# Antibody Fv variants against a glutaredoxin domain-containing protein

The target is a glutaredoxin domain-containing protein from Actinomycetota.

Target sequence: MSEIVLYGADWCGDCRRAKAWLREHEVPFTDVDVEHDDAARDKAIEIAGGRKNIPVIVLPDGAVLVEPTTTQLAQAIKR

Starting heavy (HC) and light (LC) chains, each numbered sequentially: VH: EVQLQQSGAELVKPGASVKLSCTASGFTIYSQEIHWVKQRPEQGLEWIGRIKAGAGSTKYDPKFQGKATITADTSSNTAYLQLSSLTSEDTAVYYCARFSNEAYWGQGTTLTVSS VL: DIVLTQSQKFMSTSVGDRVSVTCKASQNVNSFLAWYQQKPGQSPKALIYSATSRHSGVPDRFTGSGSGTDFTLTISNVQSEDLAEYFCQQDESTYLTFGGGTKLEIK

This is the structural model for those sequences.
């Protein structure tokens, strides 16, 4: 079973909020820093269809969320 | 030496529009969120919105939707706040800020809307 | 909207005293709570981030505490230069909000 992967950066408020929500609800995830890793940044953009928006969150079923609200994140995880 | 330098005071008439600027030094806005905050005496601090300058992604408090437009020019390292259809309620000091762990505020721009 | 309530609008104290400024959130903000100091005629300055962490250069007489919904900024050994208004701010939500402020008067 694959783990949630979050592509984000420390300066990003939406990234911090998404990670806090995942931790609070004990949902494991891999935190990928795109600020200091050009390959990771390029990967996140590719996954997001060319968008530079962060966070980019990849769910275990392959669904992709780009810059989601915590409500959208919660709904996507429950489905 | 992180600094946010804001444009000078503005005196404008009701119904007009104004565009305030906020130029960063000591960091690039490309990898930051730049926030705008309104302060009136006795009304306190009101968050207007923010921009992620790299993506151009904006978010606004619903009270400012349609009133405020936040933009950025990463080549000049400058964020902007445009306010439209000005009324006396828009008279305030406007701050730009960076609210990561190391929070920094600009010096503020006084906007006076007077007939 | 997450409402931050600072129930005391005004506080009066003396040099050397210990004073506590409170902030209550209308819902859980975890530790996404900051404190700012605004002296008359100046822009806000950062004191505390993440509820308890002091910004660099902030004297250790300023202490943040709390989590969830109840937060406190404590100023021990109050100095005359601590005359200011103190605001809490949350960023648990995408829609940031501020407390109404507490004006500290030094006798």

All structures and effects on binding here are computational predictions, not measurements.

## Round 1

Substituting HC glutamine 32 to alanine and LC asparagine 30 to isoleucine is predicted to be beneficial. Before and after, HC position 32 in CDR-H1 only grazes target Trp11, and LC position 30 in CDR-L1 grazes target Glu24. These contacts do not explain the gain. Both substitutions carry forward.

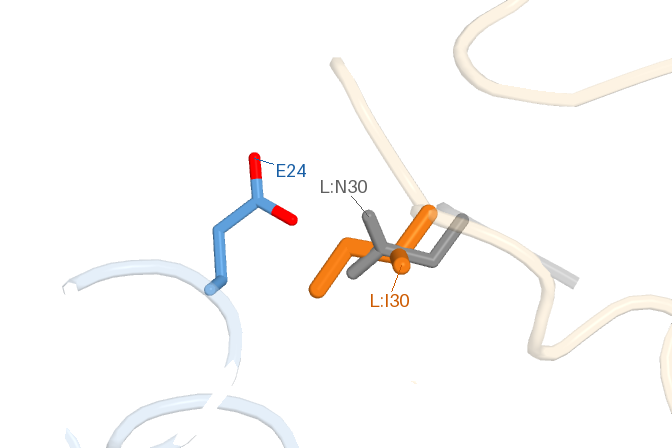
LC asparagine 30 to isoleucine beside target Glu24, with the old side chain gray, the new one orange and target residues blue. Dashes in these pictures mark polar contacts in a single prediction; the description keeps to bonds found in a majority of the models.

## Round 2

The modelled consequence of HC alanine 32 to glycine, LC glutamate 92 to tyrosine and LC threonine 94 to phenylalanine is weakened binding. In CDR-L3, LC Phe94 gives up threonine's hydrogen bond to target Asp14 and, like LC Tyr92, merely brushes target Arg17. HC Gly32 still grazes target Trp11, but HC Ser31 stops packing there. No single cause is isolated, and all three are dropped.

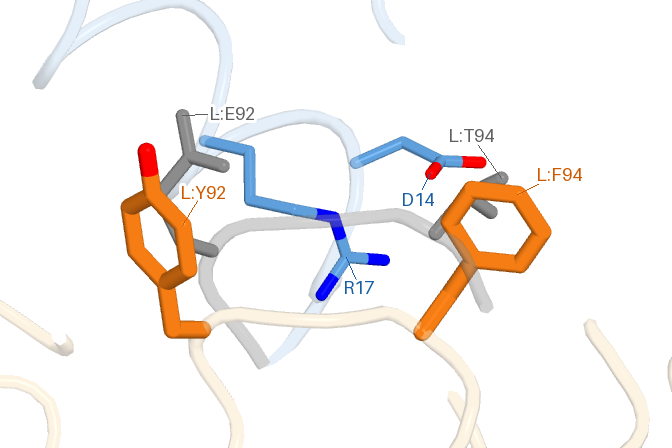
LC threonine 94 to phenylalanine and glutamate 92 to tyrosine, with target Asp14 and Arg17.

## Round 3

For predicted binding, HC glycine 54 to aspartate with HC alanine 55 to serine is beneficial. In CDR-H2, HC Asp54 packs against target Trp11, whereas glycine only skimmed target Lys52. HC Ser55 keeps alanine's packing on target Lys52 and Asn53. The added surface may outweigh HC Lys52's lost packing on target Glu67. Both join the best design so far.

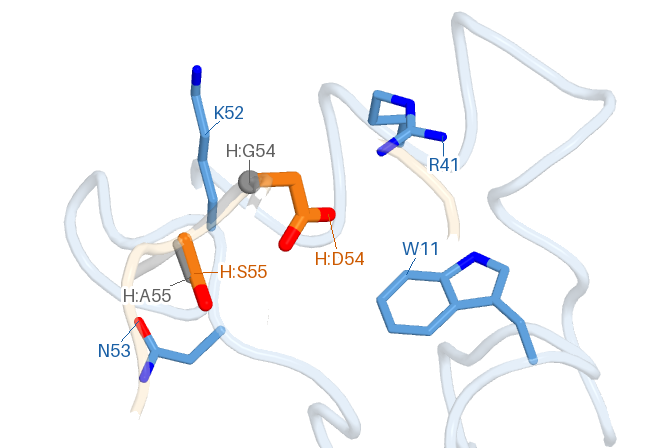
HC alanine 55 to serine and glycine 54 to aspartate, with target Trp11, Arg41, Lys52 and Asn53.

## Round 4

If you substitute HC lysine 52 to asparagine and HC aspartate 54 to arginine, predicted binding goes down. HC Asn52 still packs on target Trp11 but loses lysine's salt bridges to target Asp14 and Glu67 and its hydrogen bond to the target Ile54 backbone. HC Arg54 leaves Trp11 to pair with target Glu35 and lie against target Lys52, which apparently cannot compensate. Neither is kept.

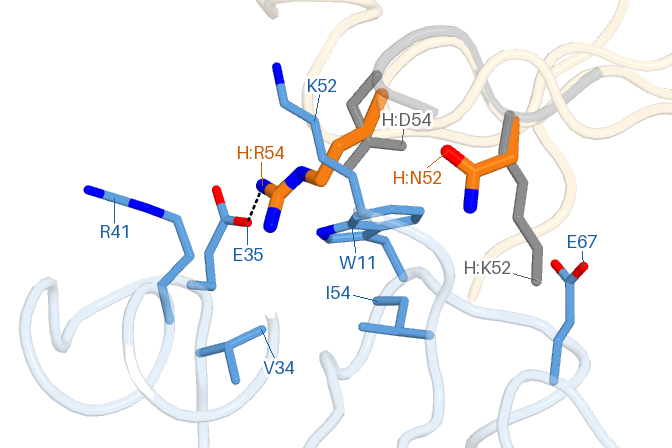
HC lysine 52 to asparagine and aspartate 54 to arginine, with target Trp11, Glu35, Lys52, Ile54 and Glu67.

## Round 5

Here HC arginine 50 to asparagine with LC phenylalanine 32 to arginine lowers predicted binding. HC Arg50 in CDR-H2 bridges target Asp14 and Glu67, while asparagine makes no stable contact. In CDR-L1, LC Arg32 trades packing on target Ala20 for a place against the like-charged target Arg16. Both changes look electrostatically costly, even though HC Lys59 picks up Asp14. Both are discarded.

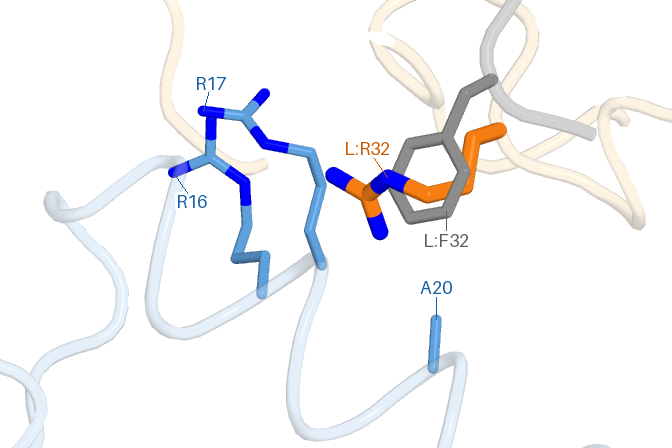
LC phenylalanine 32 to arginine, with target Arg16, Arg17 and Ala20.

## Round 6

Our calculations indicate that LC asparagine 28 to tryptophan with LC phenylalanine 32 to tryptophan disfavors complex formation. LC position 28 in CDR-L1 remains at the fringe of target Glu24. LC Trp32 packs on target Arg16 instead of Ala20, which LC Ile30 now covers. HC Lys59 gains a salt bridge to target Asp14 but nears target Arg17, a possible repulsion. The pair is set aside.

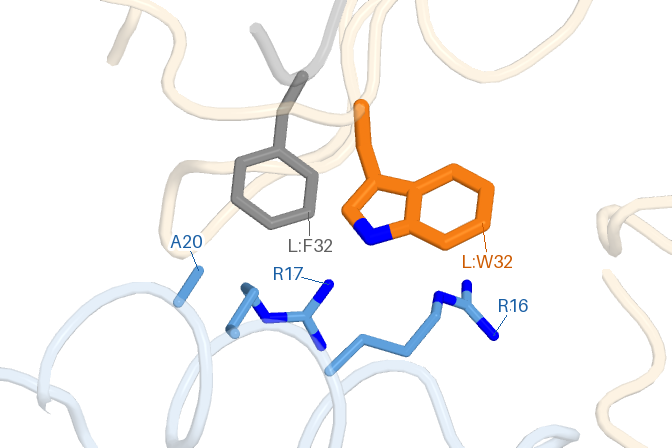
LC phenylalanine 32 to tryptophan, with target Arg16, Arg17 and Ala20.

## Round 7

Substituting HC serine 100 to arginine and LC phenylalanine 32 to tryptophan is predicted to be roughly inconsequential. In CDR-H3, HC Arg100 packs on target Trp11, whereas serine brushed target Arg16. LC Trp32 again shifts from target Ala20 to Arg16. New CDR-L3 backbone hydrogen bonds to target Arg16 and Arg17 may help offset HC Ser31's lost bond to target Glu35. The best design so far stands.

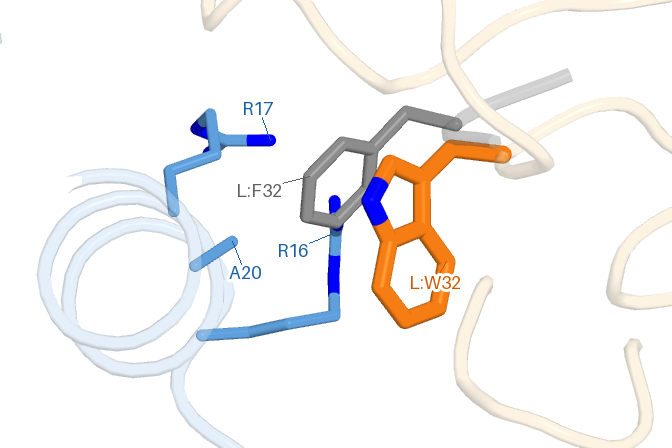
LC phenylalanine 32 to tryptophan, shown with target Arg16, Arg17 and Ala20.

## Round 8

The modelled consequence of HC serine 31 to isoleucine and HC serine 57 to asparagine is greatly weakened binding. HC Ile31 in CDR-H1 keeps the packing on target Trp11 and adds a backbone hydrogen bond there, but has no hydroxyl for target Glu35. HC Asn57 in CDR-H2 preserves the hydrogen bond to target Glu67. The lost Glu35 bond may contribute, though round 7 tolerates that loss, so the size of the drop is unexplained. Neither carries forward.

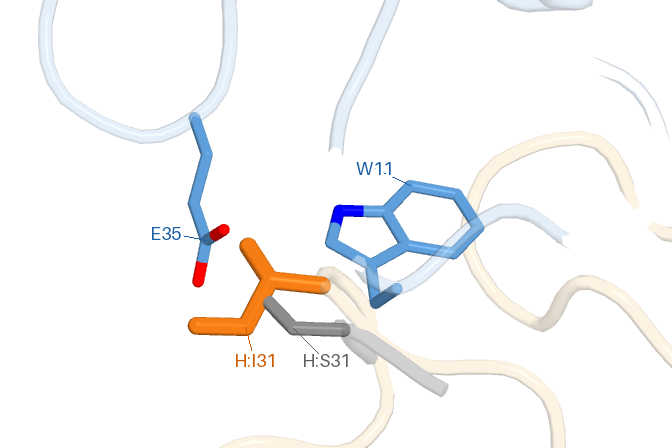
HC serine 31 to isoleucine, with target Trp11 and Glu35.

## Round 9

For predicted binding, HC alanine 32 to methionine with HC aspartate 54 to leucine is harmful. HC Met32 packs on target Trp11, which alanine only grazed, and HC Leu54 keeps aspartate's Trp11 contact while adding target Lys52. More packing does not help here, perhaps because an acid better suits the nearby target Lys52 and Arg41. Both are dropped.

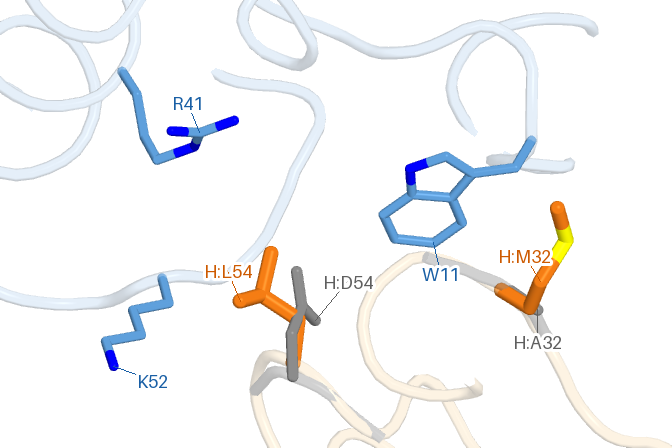
HC aspartate 54 to leucine and alanine 32 to methionine, with target Trp11, Arg41 and Lys52.

## Round 10

If you substitute LC aspartate 91 to glutamine, LC glutamate 92 to tyrosine and LC threonine 94 to tyrosine, predicted binding stays about level. Neutral LC Gln91 loses the salt bridge to target Arg16 but retains the backbone hydrogen bond to target Arg17. LC Tyr92 remains peripheral. LC Tyr94 packs on target Thr69, whereas threonine by now only brushes target Asp14 and Arg17. This packing and new CDR-L1 contacts with target Glu24 may balance the lost bridge. None is kept.

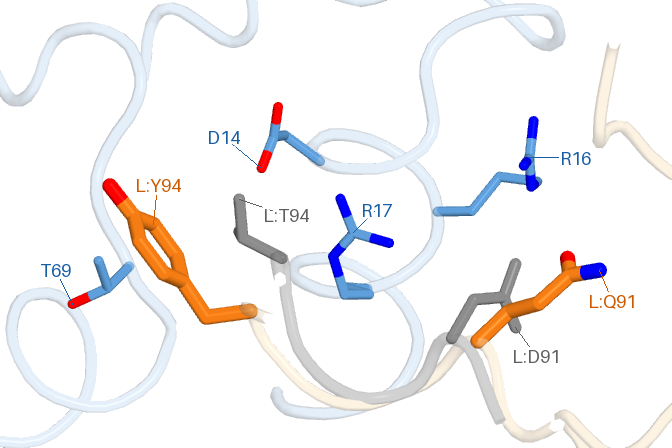
LC threonine 94 to tyrosine and aspartate 91 to glutamine, with target Asp14, Arg16, Arg17 and Thr69.

## Round 11

Here HC lysine 52 to arginine with HC serine 57 to aspartate sharply lowers predicted binding. The complex cannot be placed reliably, so the new contacts are unknown. Arginine's broader tip may not fit lysine's niche among target Trp11, Asp14, Ile54 and Glu67, and aspartate could repel Glu67, serine's hydrogen-bond partner. Both are discarded.

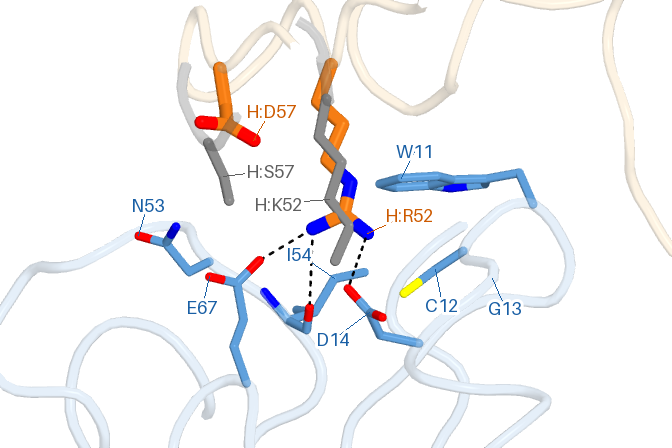
HC lysine 52 to arginine and serine 57 to aspartate, with target Trp11, Asp14, Ile54 and Glu67.

## Round 12

Our calculations indicate that HC serine 31 to phenylalanine with HC serine 55 to alanine disfavors complex formation. HC Phe31 packs on target Trp11 and Glu35 but loses serine's hydrogen bond to Glu35. HC Ala55 packs on target Lys52 and Asn53 as serine does. Together with round 8, this suggests that a hydrophobic side chain sits poorly beside that carboxylate, though neither round isolates it. The pair is set aside.

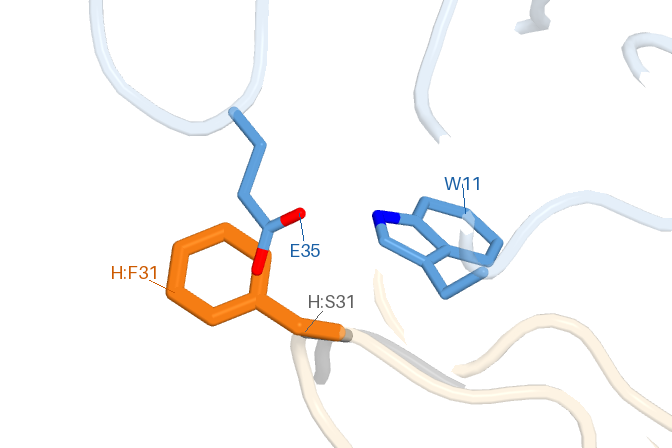
HC serine 31 to phenylalanine, with target Trp11 and Glu35.

## Round 13

Substituting HC glutamate 33 to aspartate, HC arginine 50 to leucine and LC aspartate 91 to valine is predicted to be severely detrimental. No trustworthy binding arrangement emerges. The nonpolar replacements cannot form HC Arg50's salt bridges to target Asp14 and Glu67 or LC Asp91's to target Arg16. In CDR-H1, aspartate may be too short to reproduce glutamate's packing on target Trp11 and hydrogen bond to the target Gly13 backbone. All three are dropped.

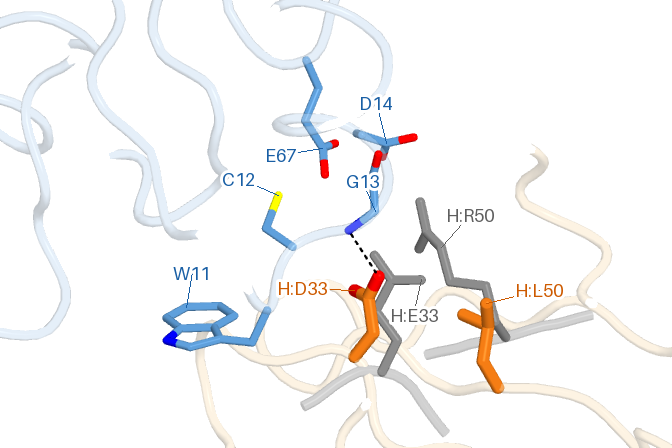
HC glutamate 33 to aspartate and arginine 50 to leucine, with target Trp11, Cys12, Gly13, Asp14 and Glu67.

## Round 14

The modelled consequence of HC alanine 32 to glycine and LC histidine 55 to asparagine is much weaker binding. LC position 55 in CDR-L2 has no lasting target contact either way, and HC Gly32 still grazes target Trp11, now with Cys12. However, HC Ser31 loses its contacts with target Trp11 and Glu35. Glycine also features in round 2's decline and may loosen CDR-H1, though it is never tested alone. Neither is kept.

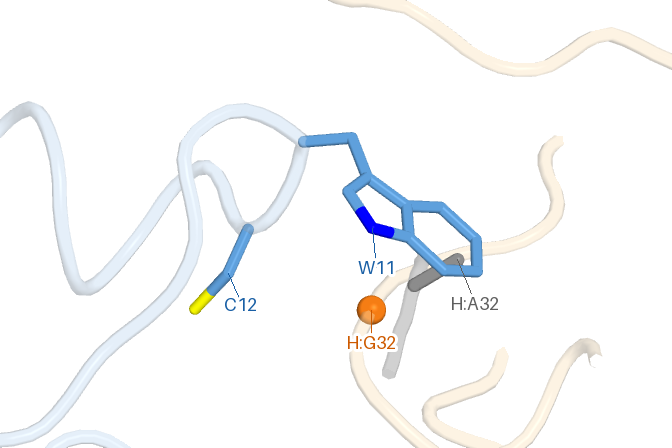
HC alanine 32 to glycine with target Trp11 and Cys12, the old binder overlaid on the new pose.

## Round 15

For predicted binding, HC tyrosine 30 to threonine, LC glutamate 92 to alanine and LC threonine 94 to phenylalanine are together beneficial. HC position 30 in CDR-H1 still skims target Trp11 but no longer target Lys52, and LC position 92 still brushes target Arg17. LC Phe94 replaces threonine's glancing contacts with packing on target Thr69, which it does not achieve in round 2. That packing may contribute to the gain, which comes despite HC Ser31 and Asp54 no longer packing on Trp11. All three carry forward.

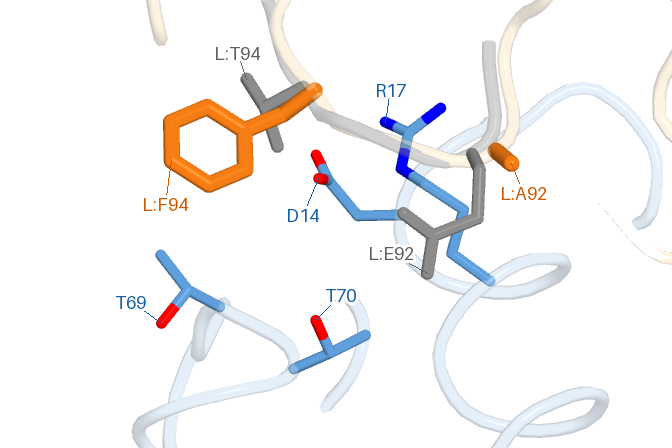
LC threonine 94 to phenylalanine and glutamate 92 to alanine, with target Asp14, Arg17, Thr69 and Thr70.

## The final design

The best design overall combines the substitutions of rounds 1, 3 and 15. It has a confidently modelled interface and is predicted to bind far better than the start.

Final sequences: VH: EVQLQQSGAELVKPGASVKLSCTASGFTITSAEIHWVKQRPEQGLEWIGRIKADSGSTKYDPKFQGKATITADTSSNTAYLQLSSLTSEDTAVYYCARFSNEAYWGQGTTLTVSS VL: DIVLTQSQKFMSTSVGDRVSVTCKASQNVISFLAWYQQKPGQSPKALIYSATSRHSGVPDRFTGSGSGTDFTLTISNVQSEDLAEYFCQQDASFYLTFGGGTKLEIK

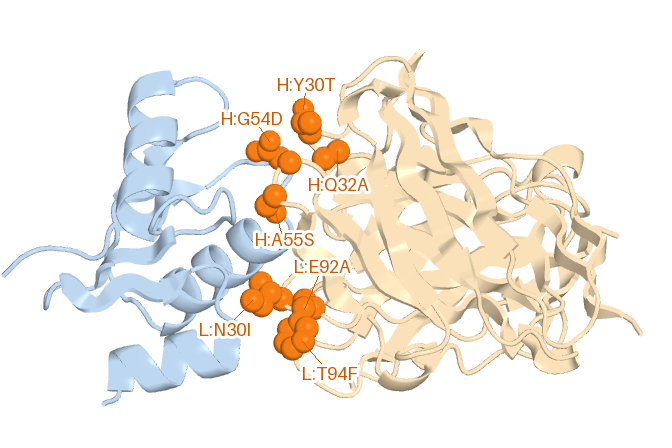
The final complex, with the target pale blue, the binder pale orange and side chains that differ from the start as orange spheres.

## What the predictions favor against this target

The predictions favor positive charges facing target Asp14 and Glu67, supplied by HC Arg50 and HC Lys52, with HC Ser57 hydrogen-bonding to Glu67. HC Lys52 and HC Glu33 also pack on target Trp11 and bond to the target backbone, so their length and shape probably matter as well as their charge.

Around this core, small polar side chains are preferred: HC Ser31 for target Glu35, HC Ser55 against target Lys52 and Asn53, and acidic HC Asp54, which ends in a salt bridge with target Lys52. LC Phe32 covers Arg16 and Ala20 on the target helix, and LC Asp91 pairs with Arg16, although that bridge appears replaceable. An aromatic at LC position 94 can rest on target Thr69, depending on the accompanying substitutions.

The calculations argue against altering the charged CDR-H2 core, putting an acid opposite target Glu67 or placing arginine at LC position 32. They also disfavor bulky hydrophobes at HC position 31 and glycine or methionine at HC position 32. Every round combines substitutions, so each single-position preference remains an inference.